Side-chain changes in a helical minibinder against a Mycolicibacterium DUF3168 protein

The binder covered a patch of strands, loops and a short stretch of helix on a DUF3168 domain-containing protein from Mycolicibacterium. This surface mixed hydrophobic side chains with charged ones and exposed backbone. The 71-residue binder met it through its second and third helices and the loop between them.

Target sequence: MTVVAPDVEELAKGCTADALAGQGLSWPVKDRTPDPRPARFVKLIVTGGRKGNLRIAQYLVTARVHTPLGEAAECGRVAREIAGALEWASETDSPVARTNVESCARLDDPDLKETAVYQVVVSWLIAIPV

Starting binder sequence: SRKELIDEIIKKLREKAKENGVEEEVQEPIEVYEKSFRKMNYSSELMNEMRDDLIDYIYEQREELERRRNQ

The two are predicted to dock like this:
């Protein structure tokens, strides 16, 4: 039986979108800032890969949650919900085996003066069969 | 049964880690393997291959520890 490597980026996007939907939100979840830029969106970046000679890969899932500056409290609350959802991936039917929330903190972008930004970083360990 | 195979593999890995004094160094890989074996539908052949890979890794970690003690 052939087992294929998981699409980790799509898995992380799905987890994030589901967390937003659970809050009644449909904010875009994209790997690039959309053009035109929405007032509310999540930029999601997945980095990492296979480790040594084991069939385990470590990924860092980074989610940057953007809202208008006046909504910074909601930005932070949504960031914490996303962090929880990404952390919970190890307990679902997903290929994610271990998770750790590395940070969930405000990270204002000096080029985005009217925007609140929170950054979530969660590490994922995933077994990669051949 | 598949559950029994997984239990046996994980038991062997933990015993091998203890015998080689590298329990801390390999705890995370063993836990990842166990979680993955129980969640995913891997064949017994694949799980045995992954077991053997981790046993080799255990020996590498023992040798790395011995090398560091000798520096």
């Amino acid at each position: 039986m052939t087992v294929v490597a998981p699409d980790v980026e799509e898995l992380a996007k799905g987890c994030t979108a589901d967390a937003l939907a659970g809050q009644g939100l449909s904010w875009p979840v994209k790997d690039r800032t959309p053009d035109p830029r929405p007032a509310r969106f999540v930029k999601l970046i997945v980095t990492g890969g296979r480790k040594g000679n084991l069939r385990i890969a470590q990924y860092l899932v980074t989610a940057r949650v953007h809202t208008p500056l006046g909504e910074a409290a909601e930005c932070g609350r949504v960031a914490r919900e996303i962090a929880g959802a990404l952390e919970w991936a190890s307990e679902t039917d997903s290929p994610v085996a271990r998770t750790n929330v590395e940070s969930c903190a405000r990270l204002d972008d000096p080029d985005l003066k009217e925007t609140a930004v929170y950054q979530v970083v969660v590490s994922w360990l995933i077994a990669i069969p051949v | 049964s598949r559950k029994e195979l997984i239990d046996e593999i994980i038991k062997k890995l933990r015993e091998k880690a203890k015998e080689n004094g590298v329990e801390e160094e390999v705890q995370e890989p063993i836990e990842v393997y166990e979680k993955s074996f129980r969640k995913m539908n891997y064949s017994s052949e694949l799980m045995n291959e992954m077991r053997d890979d981790l046993i080799d890794y255990i020996y590498e970690q023992r040798e790395e520890l011995e090398r560091r003690r000798n520096q």

All structures and binding outcomes here came from computed models of the interface, not from measurements. Each variant was made from, and compared with, the baseline, meaning the best design up to that point.

The first change, p.Met40Gln in the binder's connecting loop, left predicted binding unchanged. Methionine had rested against target Pro95. Glutamine kept that contact and added a hydrogen bond to the backbone of target Ser94, without a clear benefit. The starting design remained the baseline.

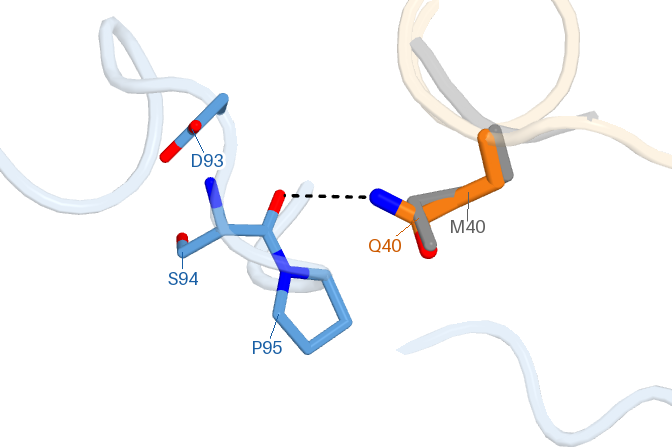
The p.Met40Gln change beside target Asp93, Ser94 and Pro95, with the old side chain gray, the new one orange and target residues blue. Only one of the repeated predictions is pictured each time, with dashes for its possible hydrogen bonds; some don't hold up in repeat predictions, and the text doesn't count them.

With p.Asp53Glu in helix 3, predicted affinity rose. Both acids formed a salt bridge with target Arg55, but glutamate is a methylene longer and may have let the helices settle more comfortably. Binder Pro29 also reached target Ile56, and binder Tyr33 gained a hydrogen bond to the Arg55 backbone. This variant became the baseline.

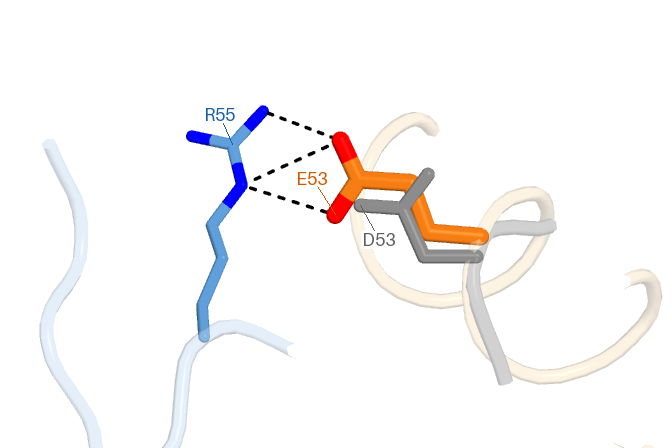
Binder p.Asp53Glu and target Arg55.

In helix 2, p.Glu28Ile was predicted to be severely damaging. Glutamate had lain against target Arg98 and Leu125 while forming a salt bridge with the arginine. Isoleucine is uncharged and branches close to the backbone, so it probably could not fill that role. The variant could not be placed reliably on the target, leaving its contacts unknown.

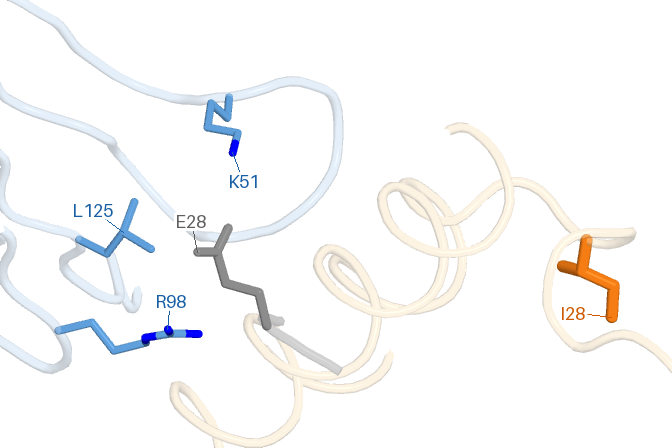
The p.Glu28Ile variant laid onto the earlier design's pose, with target Lys51, Arg98 and Leu125.

On the Glu53 baseline, p.Met40Gln was predicted to be tolerated. Glutamine preserved methionine's contact with target Pro95, hydrogen-bonded to the backbone of target Asp93 and, along with binder Tyr42, touched target Val3. These additions made no clear difference, so Met40 stayed.

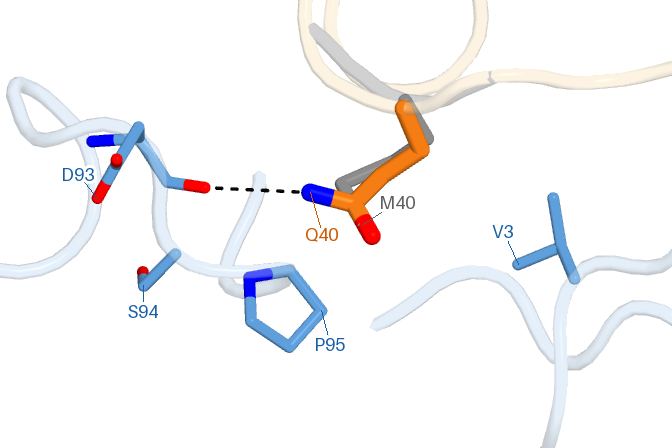
Binder p.Met40Gln with target Val3, Asp93, Ser94 and Pro95.

Predicted affinity fell steeply with p.Glu28Phe. The ring still lay against target Arg98, but glutamate's salt bridge and its contact with target Leu125 were gone. A rigid hydrophobic group seemed a poor substitute for a flexible acid here.

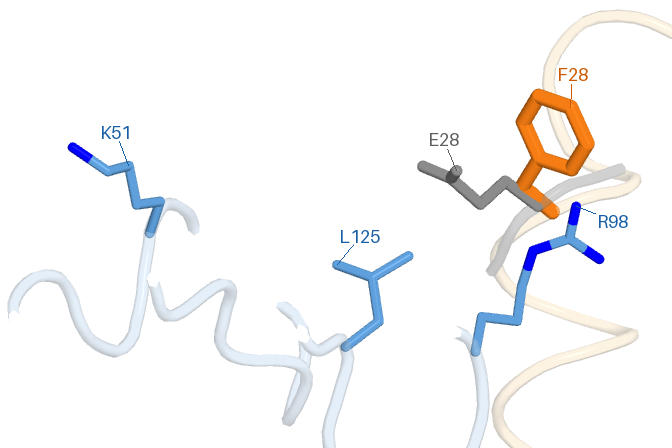
Binder p.Glu28Phe near target Lys51, Arg98 and Leu125.

The helix 2 change p.Lys35Leu greatly reduced predicted binding. Lysine had run alongside target Ala97 and paired its charge with target Glu91. Leucine touched Ala97 and Arg98 but could form no salt bridge, and binder Val32 lost contact with Arg98. The site probably suited a long chain with a polar tip.

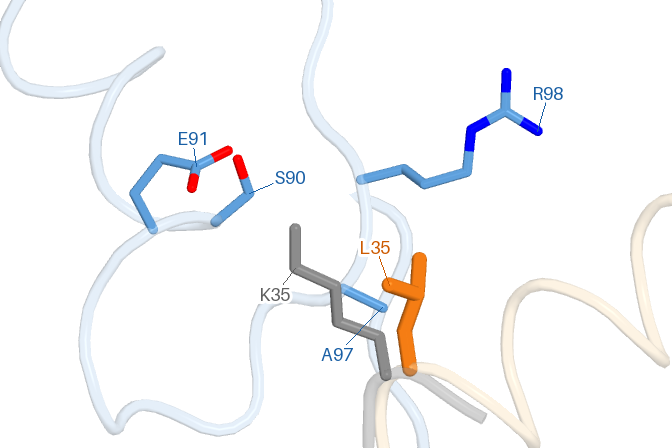
Binder p.Lys35Leu with target Ser90, Glu91, Ala97 and Arg98.

For p.Glu60Gln in helix 3, predicted binding was unchanged. Glutamate had only grazed target Asn53 in this baseline, whereas glutamine hydrogen-bonded to it. A bond at the rim competes with water, which may explain its small worth. Glu60 was retained.

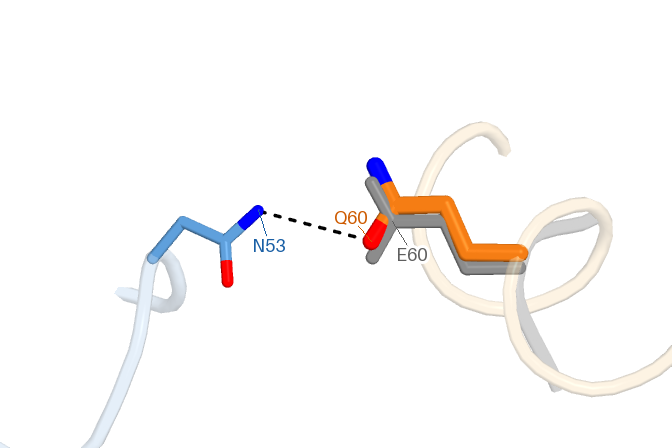
Binder p.Glu60Gln and target Asn53.

Predicted binding was reduced by p.Glu28Lys. Lysine maintained the contacts with target Arg98 and Leu125 but replaced the salt bridge with a positive charge near the arginine, and binder Pro29 left target Ile56. The loss was smaller than with isoleucine or phenylalanine, suggesting that a long, flexible shape mattered as well as charge.

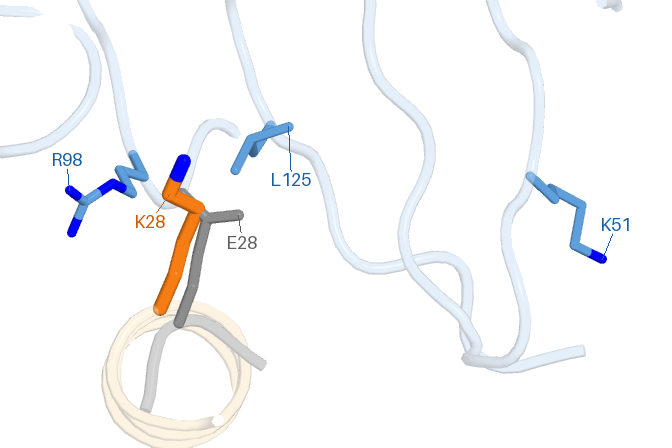
Binder p.Glu28Lys beside target Lys51, Arg98 and Leu125.

At the end of helix 2, p.Lys39Thr was predicted to be tolerated. Lysine had hydrogen-bonded to the target backbone at Ser90, Thr92, Ser94 and Val96, while the shorter threonine merely touched Ser94. Binder Lys35 gave up its salt bridge with target Glu91 and bonded to the Ser90 backbone, and binder Val32 and Tyr33 found new contacts. That rearrangement may have compensated. The baseline kept Lys39.

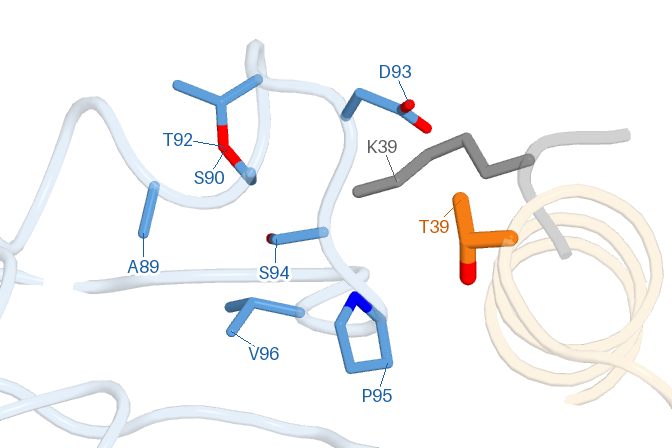
Binder p.Lys39Thr with the target stretch that includes Ser90, Thr92, Ser94 and Val96.

The helix 3 change p.Met50Ile was predicted to be advantageous. Methionine had leaned on target Arg55, whereas isoleucine met target Pro129, a plausible partner for a compact hydrophobic group. Binder Tyr33 moved its hydrogen bond from the backbone of target Arg55 to that of target Leu54 and reached Ala127, and binder Glu53 also touched target Leu54. This repacking apparently outweighed the contacts lost between binder Pro29 and target Ile56, and binder Val32 and target Arg98. Ile50 joined Glu53 in the baseline.

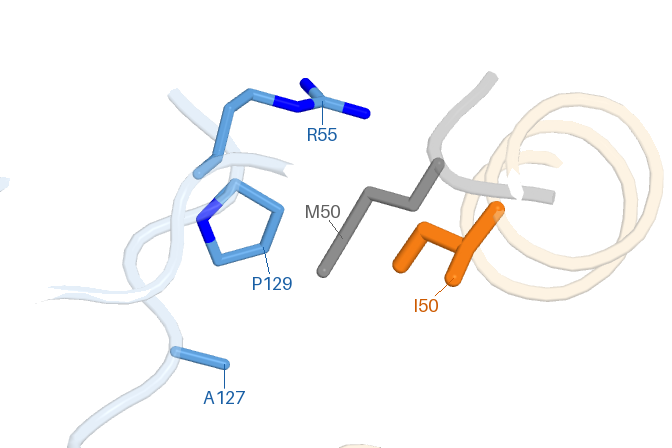
Binder p.Met50Ile among target Arg55, Ala127 and Pro129.

Made on this baseline, p.Glu60Gln had no clear effect on predicted affinity. Neither side chain held a lasting contact with the target, consistent with a peripheral position, although binder Glu53 slipped off target Leu54. The change was not kept.

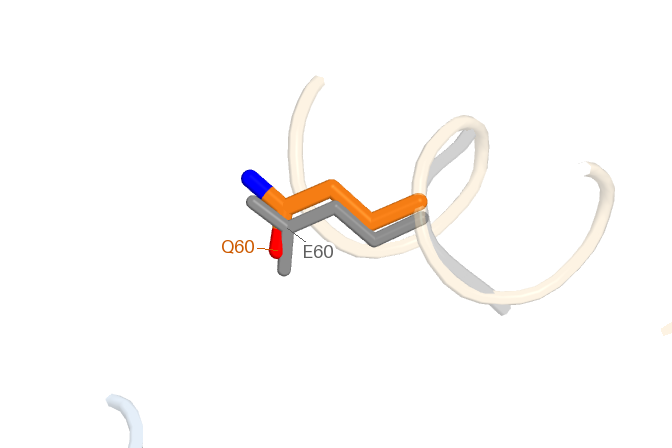
Binder p.Glu60Gln, with no target residue close enough to draw.

With p.Lys39Tyr, predicted affinity fell sharply. The ring sat against target Asp93 and Ser94 without lysine's backbone hydrogen bonds. Binder Lys35 traded target Glu91 for bonds to the Thr92 and Val96 backbone, while binder Met40 and Leu46 lost target Pro95 and Pro129, respectively. Since threonine had been tolerated, the likelier problem was bulk displacing the neighbors.

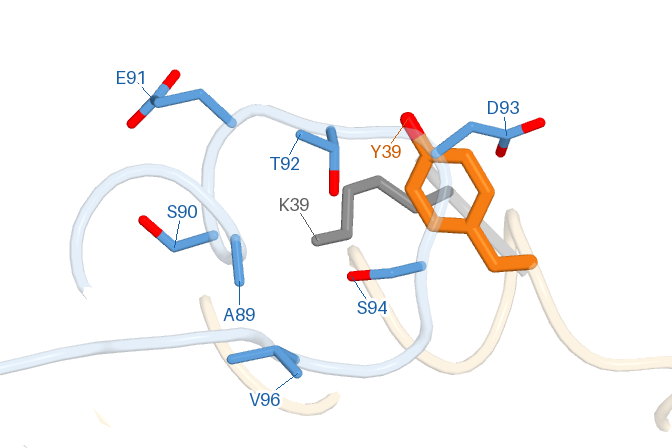
Binder p.Lys39Tyr with target residues including Ser90, Asp93, Ser94 and Val96.

Predicted binding was heavily reduced by p.Lys35Trp. No trustworthy bound arrangement emerged to compare with lysine's contacts at target Glu91 and Ala97. As with leucine, the flexible chain and charged tip had been removed, and the large indole may also have crowded the site.

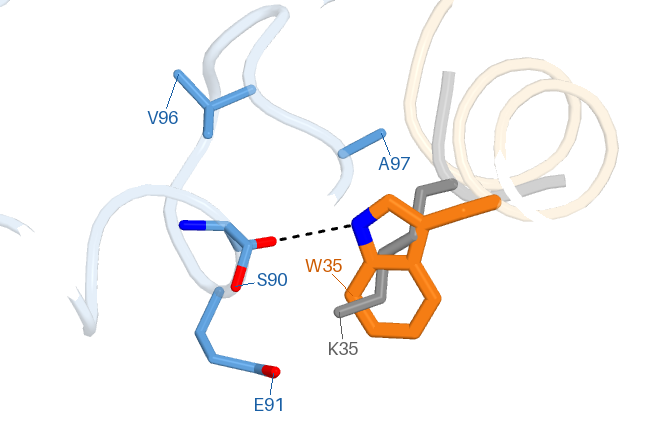
Binder p.Lys35Trp near target Ser90, Glu91, Val96 and Ala97.

In the connecting loop, p.Tyr42His was predicted to be strongly damaging. Both rings touched target Pro129, so that contact alone did not explain the result. Binder Ile50 lost Pro129, however, and binder Glu28 and Glu53 lost nonpolar contact with target Arg98 and Leu54, respectively. The smaller, more polar ring may have supported the surrounding packing less well.

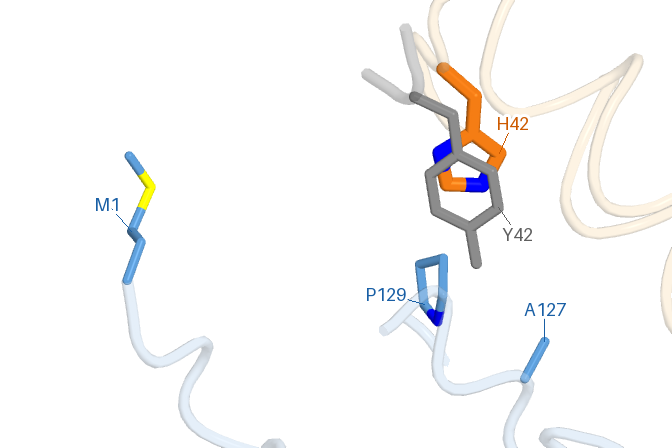
Binder p.Tyr42His with target Met1, Ala127 and Pro129.

A large fall in predicted affinity followed p.Tyr33Phe in helix 2. The ring still touched target Ile56 and Ala127 and added Arg55, but without the hydroxyl, the hydrogen bond to the backbone of target Leu54 disappeared. Binder Ile50 shifted from target Pro129 to Arg55, and a new salt bridge from binder Glu49 to Arg55 did not compensate. The hydroxyl probably helped hold the helices in position.

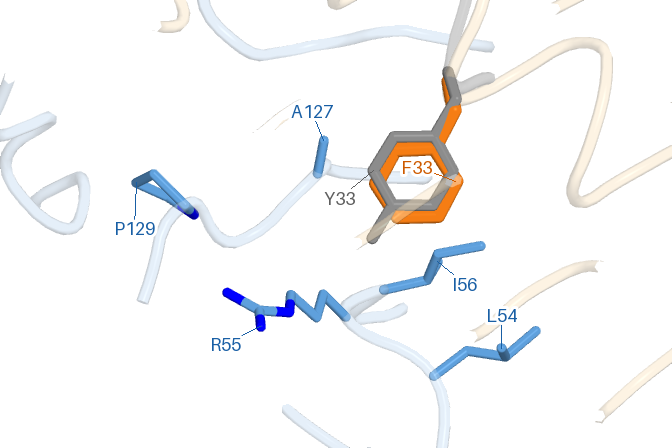
Binder p.Tyr33Phe with target Leu54, Arg55, Ile56, Ala127 and Pro129.

Predicted binding was unchanged by p.Glu31Met in helix 2. Glutamate's salt bridge with target Arg98 gave way to a glancing contact. It may have been dispensable because binder Glu28 could pair with the same arginine. Glu31 stayed in the baseline.

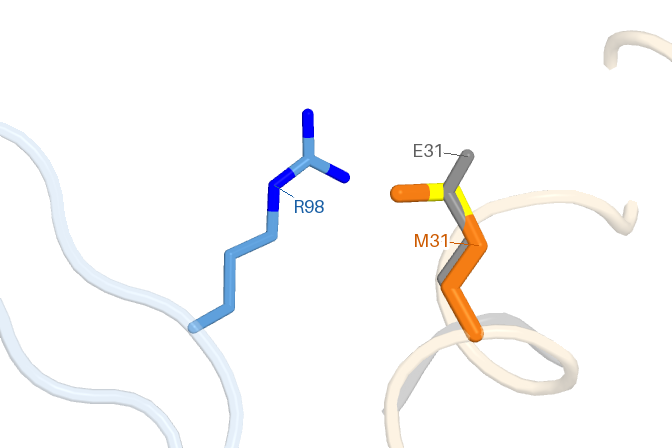
Binder p.Glu31Met and target Arg98.

The best design overall carried p.Asp53Glu and p.Met50Ile. Its predicted binding was greatly improved over the start, and its interface was modelled with confidence.

Final binder sequence: SRKELIDEIIKKLREKAKENGVEEEVQEPIEVYEKSFRKMNYSSELMNEIRDELIDYIYEQREELERRRNQ

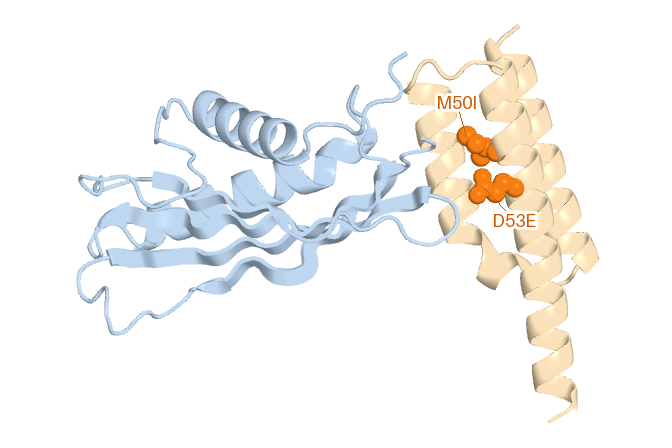
The whole final complex, with the target pale blue, the binder pale orange and the side chains that differ from the start as orange spheres.

For this target, the predictions favored a flexible acid at binder position 28 beside target Arg98 and Leu125, lysine at 35 across target Ala97 toward Glu91, and glutamate over aspartate at 53 facing target Arg55. They also favored tyrosine at 33, with its hydroxyl reaching the target backbone, and tyrosine at 42 and isoleucine at 50 around target Pro129. Binder Val32 and Tyr57 supplied further hydrophobic contact but were never varied.

Position 39 accepted lysine or threonine, and the substitutions tried at 31, 40 and 60 made little predicted difference. The changes to avoid, by these predictions, were hydrophobic residues at 28 or 35, a positive charge at 28, a bulky ring at 39, histidine at 42 and removal of the Tyr33 hydroxyl.